# Designing a minibinder against YoaA

The target is the putative bacterial N-acetyltransferase YoaA.

Target sequence: MSSNIFSSFPKIITKRLVLREITEQDAESIYKLLSNPEVIKYDTFELFTDIKQAEDLIECFNEAFRQKRAIFWGISLGNQSEIIGFCKCEIEIPKIRADLGYDLRPEYWNRGIMTEALGAVMDFTFSKIHVNRIEASVSYGNNASIRVLEKLGFIKEGVLRKRSYWGGSYHDMVMLSILKNEY

Starting binder: MGLSLDNMIGLFVSFRRDFVDLYRAGEADPEDVRRIRKMVRFFESQGLVERAMEQNPEFARYYREVKAILASL

Predicted complex (target, then binder):
């Protein structure tokens, strides 16, 4: 039953958004997103400086889907083809837990877009992937992301000290989670 | 929010295991080679290789295997 969700890409349509497969046609949009220092500030990526990095990342997304490890949705506004961000569901342990993540271009922040996209991904993750727990790790100080997750019902569990490394330094990560029976 | 190092390592280790098996059997096709090259190139472009090797000995072994195979092609 769960293998059906990986037999074809599970497009999701919301009030304003289309969450769709990211393909090589989207490399320029992915590059524009991840070459933006404001997007990278709280992310684990090193800043993109070459569109080939976006092409290679898209191949990683495709392989993750092929291996049934993760789904990466490109976010677009409903009547537009351009990808303005992406969100993911990474299956950490089948039937037990998954991890959510996202990036969005700054001009679309503070419009409820990310809350809308992640809400739809949470619904899919609980109802179709059938995990008991969803996690999200957020860079310490990224209060906007923490607020989005808390709006969606995530609970802060603590700070994972120096959990991640990027941009030449170690970073603390805030762990948030939500259980299926709390949703 | 981006890709986690743990998940990137897991993705690489799983695909690399299958790739090495196919290569040793003489059954790896050009598409398999292209895909693993892109994944390796992404890891290298992000400065992830050294950190991944430190965190996961299995990644270190498989990364070296893949690099040796790719150098031979």
């Amino acid at each position: 039953m769960s293998s059906n969700i990986f037999s074809s890409f599970p497009k999701i349509i919301t009030k304003r958004l289309v969450l769709r497969e990211i393909t090589e046609q989207d490399a320029e949009s992915i590059y524009k997103l991840l070459s933006n220092p404001e997007v990278i500030k709280y992310d684990t990526f090193e800043l993109f400086t070459d569109i080939k990095q976006a092409e290679d990342l898209i191949e990683c997304f495709n392989e993750a889907f092929r291996q049934k490890r993760a789904i990466f949705w490109g976010i677009s506004l409903g009547n537009q083809s351009e990808i303005i961000g992406f969100c993911k569901c990474e299956i950490e342990i089948p039937k037990i837990r998954a991890d959510l993540g996202y990036d969005l271009r700054p001009e679309y922040w503070n419009r409820g877009i990310m809350t809308e996209a992640l809400g739809a991904v949470m619904d899919f993750t609980f109802s179709k992937i059938h995990v008991n727990r969803i996690e999200a790790s957020v860079s310490y100080g990224n209060n906007a992301s923490i607020r989005v997750l808390e709006k969606l019902g995530f609970i802060k569990e603590g700070v994972l000290r120096k959990r991640s490394y990027w941009g030449g330094s170690y970073h603390d990560m805030v762990m948030l989670s939500i259980l299926k029976n709390e949703y | 929010m981006g890709l986690s190092l743990d998940n990137m390592i897991g993705l690489f280790v799983s695909f690399r295991r299958d790739f090495v098996d196919l290569y040793r059997a003489g059954e790896a096709d050009p598409e398999d080679v292209r895909r693993i090259r892109k994944m390796v190139r992404f890891f290298e472009s992000q400065g992830l290789v050294e950190r991944a090797m430190e965190q996961n000995p299995e990644f270190a072994r498989y990364y070296r295997e893949v690099k040796a195979i790719l150098a031979s092609l």

Every structure and binding outcome here comes from prediction, and none from measurement.

## Leucine 3 to isoleucine, glutamine 46 to asparagine

The binder's loop residue Leu3 packs against target Phe72 and Glu90, while its Gln46, in helix 2, hydrogen-bonds to the backbone of target Glu46. How do these swaps compare with the parent, the best design so far?

Predicted binding is greatly reduced, so the starting design remains the parent. Ile3 reaches several hydrophobic target residues, but Asn46 only grazes the surface, and the binder's Gly2 and Leu11 lose backbone bonds. The lost polar contacts may outweigh the new packing.

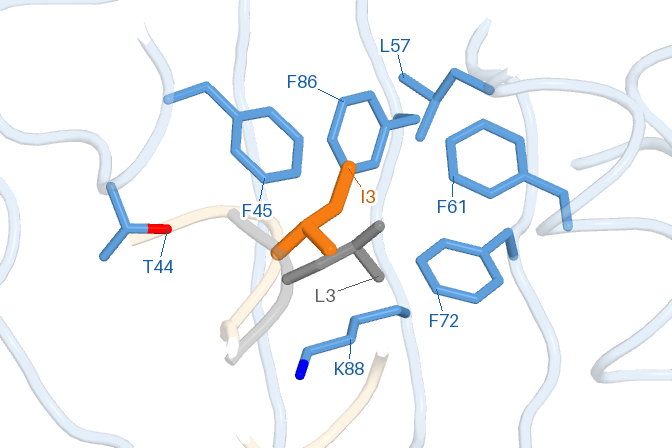
Leucine 3 to isoleucine near target Phe45, Phe61 and Phe72, with the old side chain gray, the new one orange and target residues blue. Throughout, dashed lines are the polar contacts of just the one model drawn; a bond that most other predictions lack is treated as absent in the text.

## Leucine 3 to phenylalanine, methionine 8 to isoleucine, phenylalanine 15 to tyrosine, arginine 51 to histidine

Besides Leu3, this candidate replaces Phe15, which rests on target Glu63, Arg51, which rests on target Tyr165, and Met8, which has no steady partner. What follows?

Predicted binding is essentially unchanged, and the parent stays. Phe3 meets target Phe61 and Phe72, Tyr15 keeps its partner, and His51 adds target Tyr170. These contacts may offset a bond lost by binder Gly10.

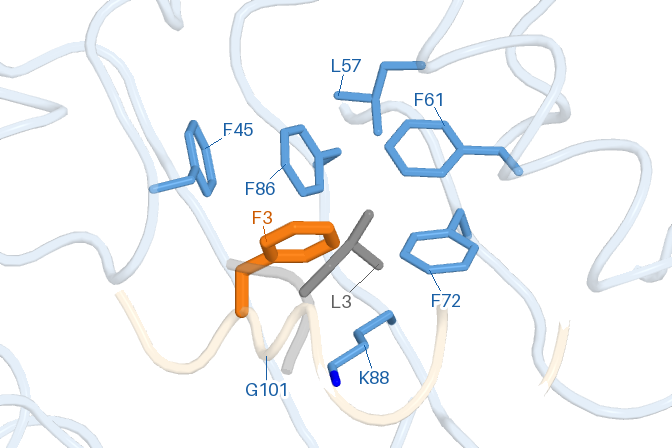
Leucine 3 to phenylalanine near target Phe61 and Phe72.

## Methionine 1 to histidine, serine 4 to histidine, methionine 39 to leucine, glutamine 46 to methionine

Binder Met1 touches target Gly101, Ser4 brushes target Lys88 and Glu90, and Met39 covers target Cys60 and Glu63. How does replacing them along with Gln46 fare?

The swaps are predicted to impair binding and are dropped. His1 bonds to target Tyr102 and Ser137, but Leu39 loses target Glu63, and Met46 packs without hydrogen-bonding. Either loss could contribute.

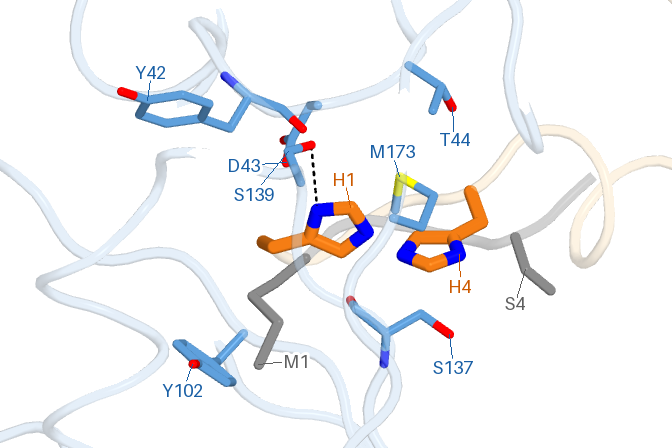
Methionine 1 and serine 4 to histidine near target Thr44, Tyr102 and Ser137.

## Arginine 34 to threonine, glutamine 46 to histidine

In binder helix 2, Arg34 forms a salt bridge with target Glu24, and Gln46 holds target Glu46. What happens when both change?

Predicted binding is sharply reduced, and the parent stands. No reliable bound structure emerges. Threonine cannot form a salt bridge, though either swap could be responsible.

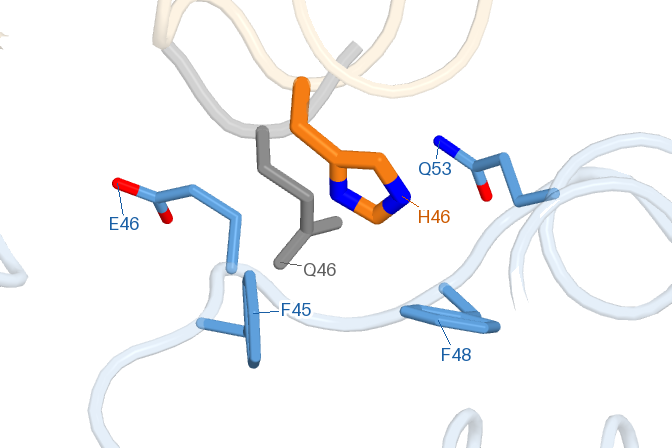
Glutamine 46 to histidine near target Phe45, Glu46 and Gln53.

## Serine 14 to leucine, phenylalanine 42 to valine

Binder Ser14 skims target Gln67 and Arg69, while Phe42, in helix 2, nestles among target Phe45, Phe48, Asp56, Leu57 and Cys60. What do these aliphatic replacements do?

They are predicted to impair binding severely and are discarded. The binder's placement becomes uncertain, plausibly because valine cannot fill the space the ring occupied.

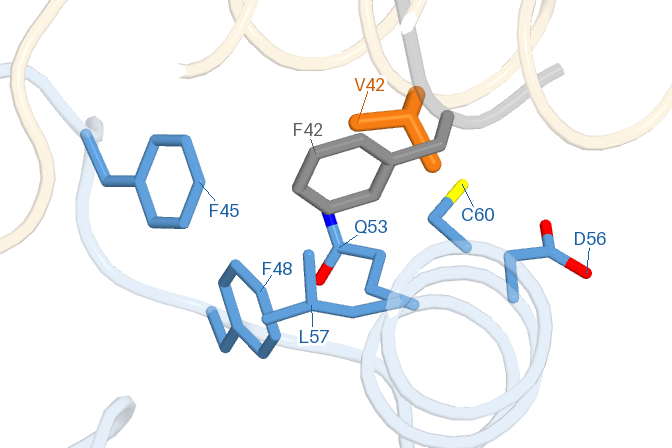
Phenylalanine 42 to valine near target Phe45, Phe48 and Leu57.

## Serine 4 to glutamate, phenylalanine 42 to methionine

Binder Ser4 hardly touches the target, whereas Phe42 sits against a largely hydrophobic patch. How does a flexible methionine compare there?

This candidate's predicted binding is greatly reduced, leaving the parent in place. Glu4 makes only glancing contact. Met42 keeps target Leu57 and Cys60 but misses Phe45 and Phe48, suggesting that ring-to-ring packing matters.

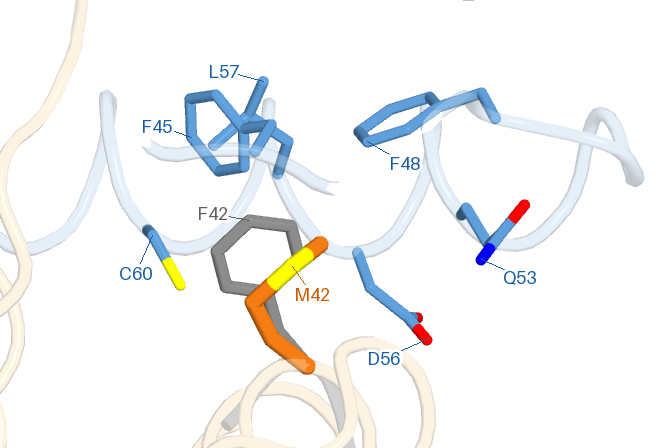
Phenylalanine 42 to methionine near target Phe45, Phe48 and Cys60.

## Leucine 11 to lysine, arginine 34 to methionine

Leu11, in binder helix 1, packs against target Cys60, Glu63, Ala64, Gln67 and Arg69, and Arg34 pairs with target Glu24. What comes of adding one charge and removing another?

The pair is predicted to impair binding heavily and is set aside. Lys11 trades its packing for a salt bridge to target Glu90, and Met34 has no steady partner. The new bridge probably cannot repay these losses.

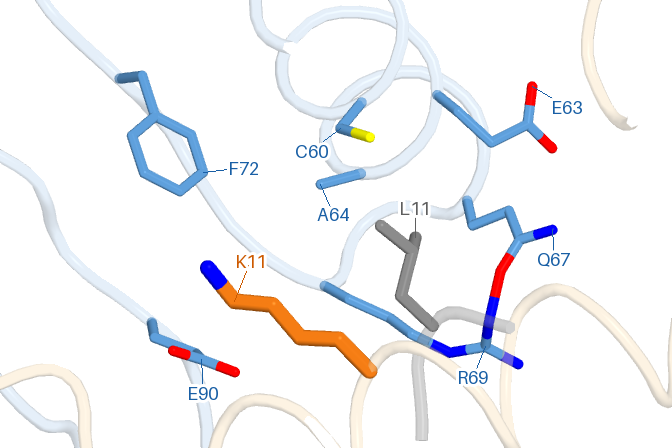
Leucine 11 to lysine near target Cys60, Ala64 and Glu90.

## Leucine 3 to arginine, glycine 10 to valine, phenylalanine 15 to leucine, arginine 35 to lysine

Binder Leu3 and Phe15 pack on target Phe72 and Glu63 respectively, Gly10 bonds through its backbone to target Arg69, and Arg35 lies against target Glu59. How does this combination do?

Predicted binding is much reduced, so nothing carries forward. Arg3 forms salt bridges with target Glu92, Asp99 and Glu135 but leaves Phe72, while Val10 and Lys35 lose their predecessors' contacts. Exposed salt bridges compete with water and may be poor compensation.

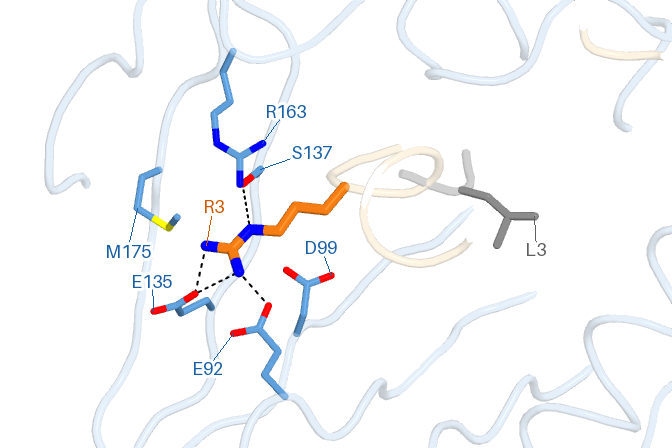
Leucine 3 to arginine near target Glu92, Asp99 and Glu135, with the old binder laid onto the new pose.

## Phenylalanine 15 to tyrosine, methionine 39 to tryptophan

Binder Phe15 and Met39 both touch target Glu63, and Met39 also reaches target Cys60. What is the effect of enlarging both?

Predicted binding is strongly reduced, and the parent is retained. Tyr15 keeps its contact, but Trp39 and binder Leu11 both lose target Glu63. Since Tyr15 was tolerated in an earlier candidate, a poorly fitting tryptophan is the likelier cause.

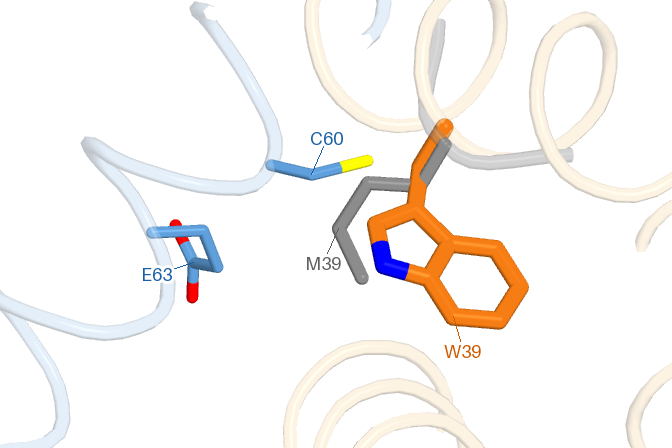
Methionine 39 to tryptophan near target Cys60 and Glu63.

## Methionine 1 to glycine, leucine 3 to isoleucine

In the binder's opening loop, Met1 rests on target Gly101 and Leu3 on target Phe72 and Glu90. How much do these swaps matter?

They leave predicted binding about unchanged, and the parent stays. Gly1 bonds through its backbone to target Asp43, and Ile3 packs on target Cys60, Phe61 and Phe72. Isoleucine can apparently serve here, which points toward Asn46 as the first candidate's problem.

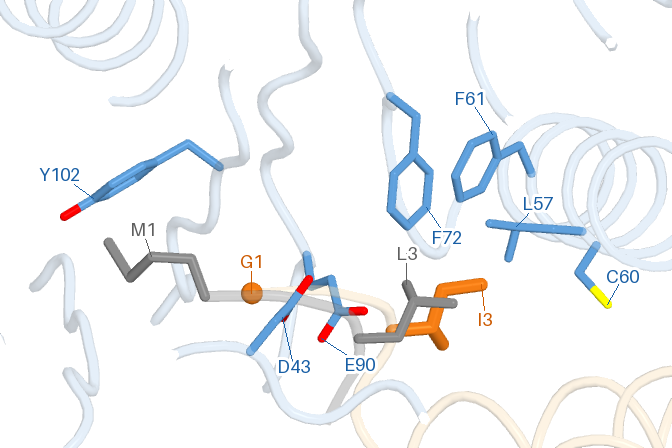
Methionine 1 to glycine and leucine 3 to isoleucine near target Asp43, Phe61 and Phe72.

## Aspartate 6 to glutamate, asparagine 7 to serine, phenylalanine 12 to histidine, phenylalanine 15 to lysine

Along binder helix 1, Asn7 hydrogen-bonds to target Glu90 and Phe15 rests on target Glu63, while Asp6 and Phe12 lack steady partners. What does a more polar helix bring?

Predicted binding is improved, and this candidate becomes the parent. Ser7 preserves the hydrogen bond, and Lys15 adds a salt bridge to target Glu63 while still packing against it. Binder Met1 also gains a backbone bond to target Tyr102. The charge pairing is a plausible reason, though no swap is isolated.

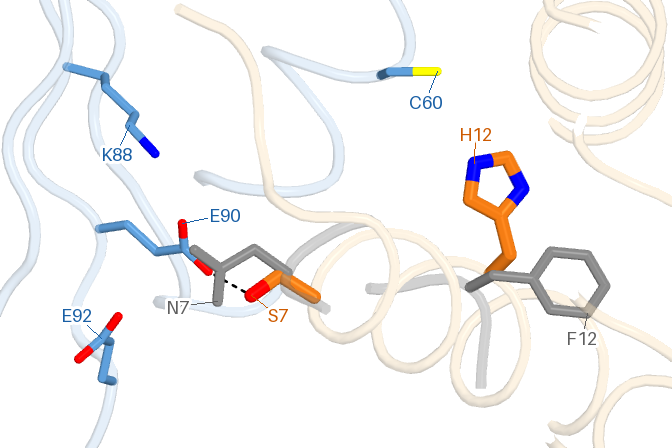
Asparagine 7 to serine and phenylalanine 12 to histidine near target Cys60 and Glu90.

## Methionine 1 to lysine, glutamine 46 to arginine

Binder Met1 now makes backbone bonds to target Asp43, Tyr102 and Asp103, and Gln46 still holds target Glu46. How do positive charges fare beside these acidic residues?

The swaps are predicted to impair binding greatly and are not kept. With no dependable bound structure, contacts cannot explain why, but nearby opposite charges evidently guarantee nothing.

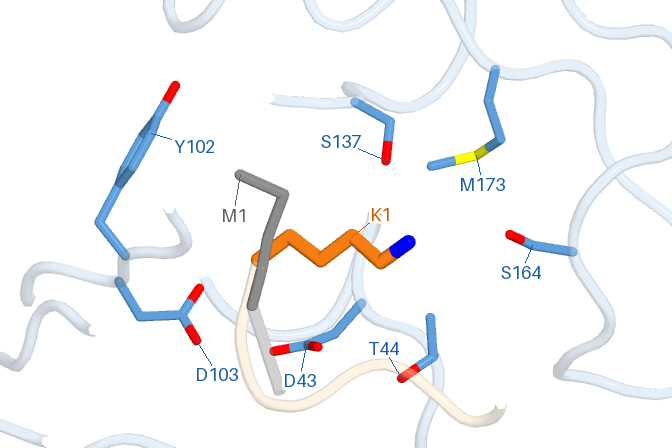
Methionine 1 to lysine near target Asp43, Tyr102 and Asp103.

## Leucine 3 to phenylalanine, arginine 35 to phenylalanine

Binder Leu3 sits against target Phe72 and Glu90, and Arg35 forms a salt bridge with target Glu59 despite lying near target Arg66. What do two new rings do?

Predicted binding is drastically reduced, and the parent holds. No clear binding arrangement is found. Phe3 was tolerated earlier, so suspicion falls on removing Arg35.

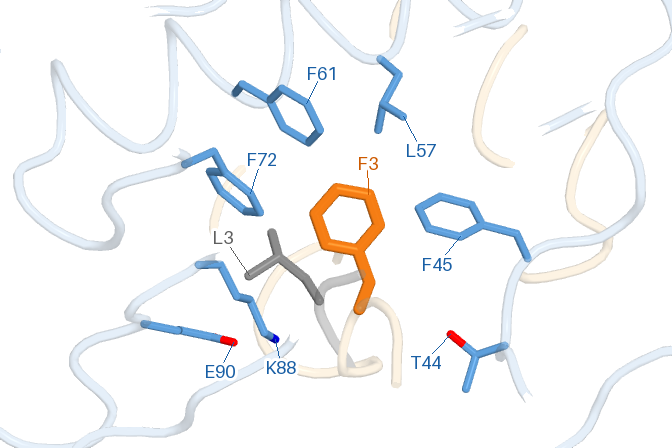
Leucine 3 to phenylalanine near target Phe61, Phe72 and Glu90.

## Glutamate 27 to lysine, glycine 47 to histidine

Glu27 and Gly47 lie in binder loops, and neither touches the target steadily. Does changing them make a difference?

Together they are predicted to improve binding, and both pass into the new parent. His47 packs against target Glu46 and hydrogen-bonds to it, probably reinforcing the neighboring binder Gln46. Lys27 has no steady contact, although its charge might suit this acidic surface.

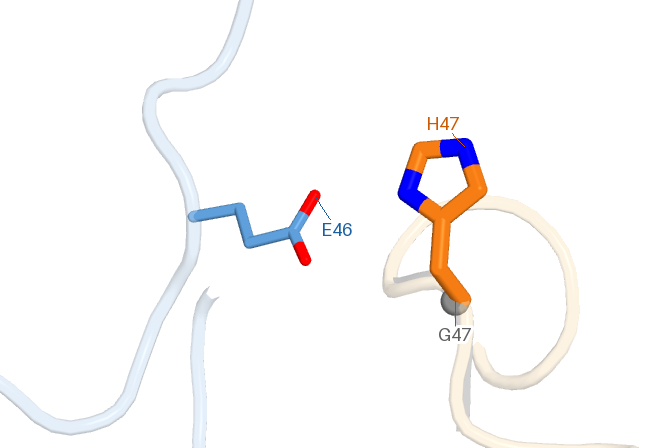
Glycine 47 to histidine beside target Glu46.

## Leucine 3 to isoleucine, arginine 35 to glutamate

Binder Leu3 still meets target Phe72 and Glu90, while Arg35 packs against target Glu59 and the like-charged Arg66. What happens when its charge is reversed?

Predicted binding is reduced, so the parent is kept. Ile3 packs on target Phe45 and Phe72. Glu35 forms a salt bridge with target Arg66 but sits near target Glu59 and Glu63, whose repulsion may outweigh it.

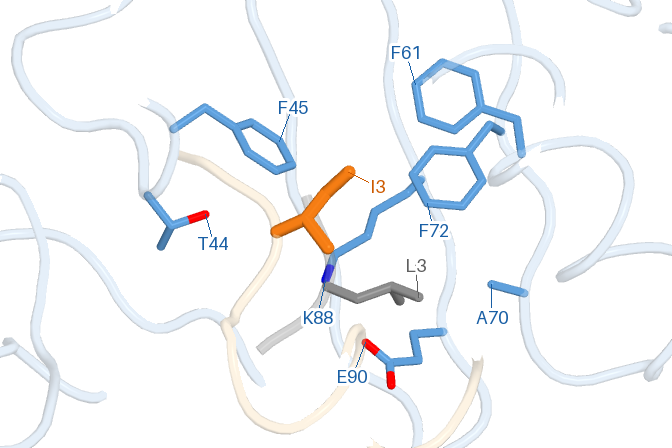
Leucine 3 to isoleucine near target Phe45, Phe72 and Glu90.

## Glycine 10 to proline, arginine 35 to glutamate

The backbone of binder Gly10 bonds to target Arg69, and Arg35 lies between target Glu59 and Arg66. How does this pairing turn out?

It is predicted to impair binding severely and is dropped. The complex cannot be modelled with confidence. Proline may distort helix 1, adding to any repulsion at position 35.

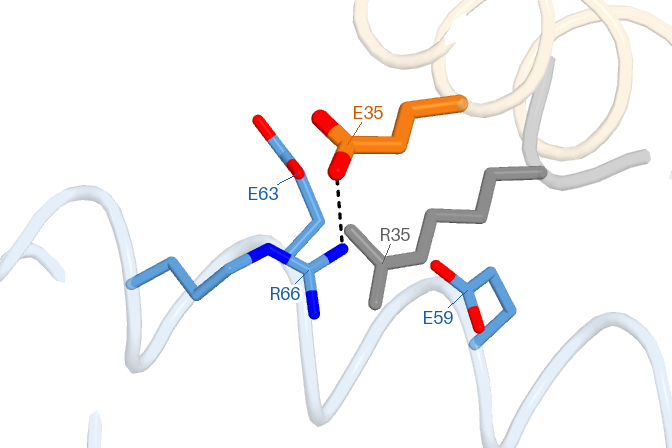
Arginine 35 to glutamate near target Glu59, Glu63 and Arg66.

## Glutamate 6 to aspartate, serine 7 to glutamine, lysine 15 to phenylalanine, glutamine 46 to serine

Binder Ser7, Lys15 and Gln46 make polar contacts with target Glu90, Glu63 and Glu46 respectively, while Glu6 is free. What results from replacing them?

Predicted binding is greatly reduced, and the parent remains. The binder shifts, with Asp6 reaching target Arg163, Gln7 reaching target Lys88 and Asp99, and Phe15 packing more widely. The original polar contacts disappear and binder Leu3 leaves target Phe72, which likely costs more.

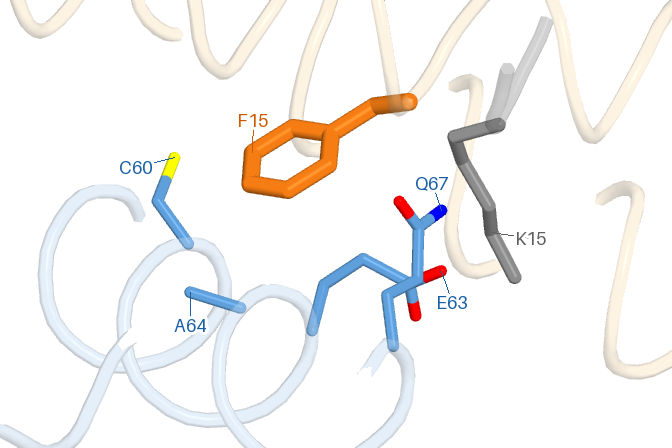
Lysine 15 to phenylalanine near target Cys60, Glu63 and Gln67.

## Glycine 2 to serine, glycine 10 to glutamate, lysine 15 to phenylalanine, arginine 61 to glutamate

Binder Gly2 makes backbone bonds to target Thr44 and Lys88, and Gly10 to target Arg69. Lys15 pairs with target Glu63, while Arg61, in helix 4, has no steady partner. How does this candidate compare?

The swaps are predicted to impair binding, so the parent stays. Ser2 and Glu10 lose the glycines' bonds, and Phe15 loses the salt bridge. New contacts from binder Ser14 and Arg34 apparently fall short.

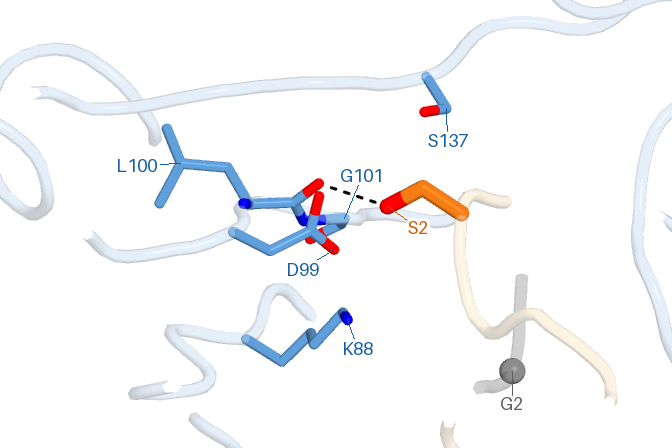
Glycine 2 to serine near target Lys88 and Gly101, with the old binder laid onto the new pose.

## The final design

The best design carries Glu6, Ser7, His12, Lys15, Lys27 and His47. Its interface is modelled with confidence, and its predicted binding is greatly improved over the start.

Final binder: MGLSLESMIGLHVSKRRDFVDLYRAGKADPEDVRRIRKMVRFFESQHLVERAMEQNPEFARYYREVKAILASL

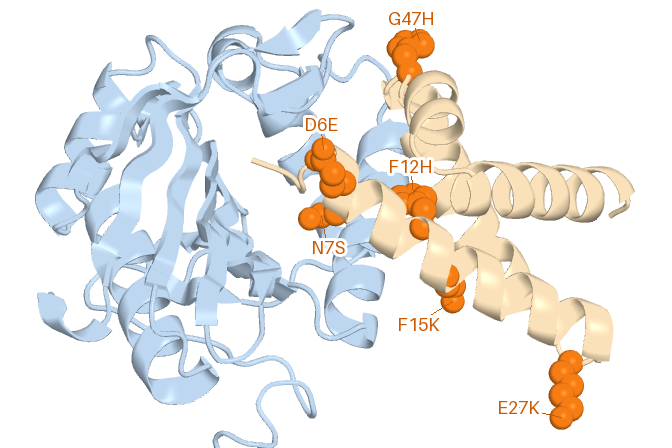
The final complex, with the target pale blue, the binder pale orange and side chains that differ from the start as orange spheres.

## What YoaA wants from a binder

Because swaps always came in groups, each preference is an inference. The predictions favor a hydrophobic center: binder Phe42 against target Phe45 and Phe48, Met39 against target Cys60 and Glu63, and Leu11 against target Ala64 and its neighbors. Binder position 3 suits a hydrophobic side chain near target Phe72, with leucine, isoleucine and phenylalanine all tolerated in some combinations.

Around that center, the predictions favor positive binder side chains facing the target's acids: Lys15 at Glu63, Arg34 and Lys38 at Glu24, Arg35 at Glu59, and Arg41 at Asp56. They also favor hydrogen bonds from binder Ser7 to target Glu90 and from binder Gln46 and His47 to target Glu46, with glycines at binder positions 2 and 10.

They disfavor replacing the binder's Gln46 or the ring of Phe42, putting charge at positions 3 or 11, tryptophan at 39 or an acid at 35, and trading established packing for new salt bridges.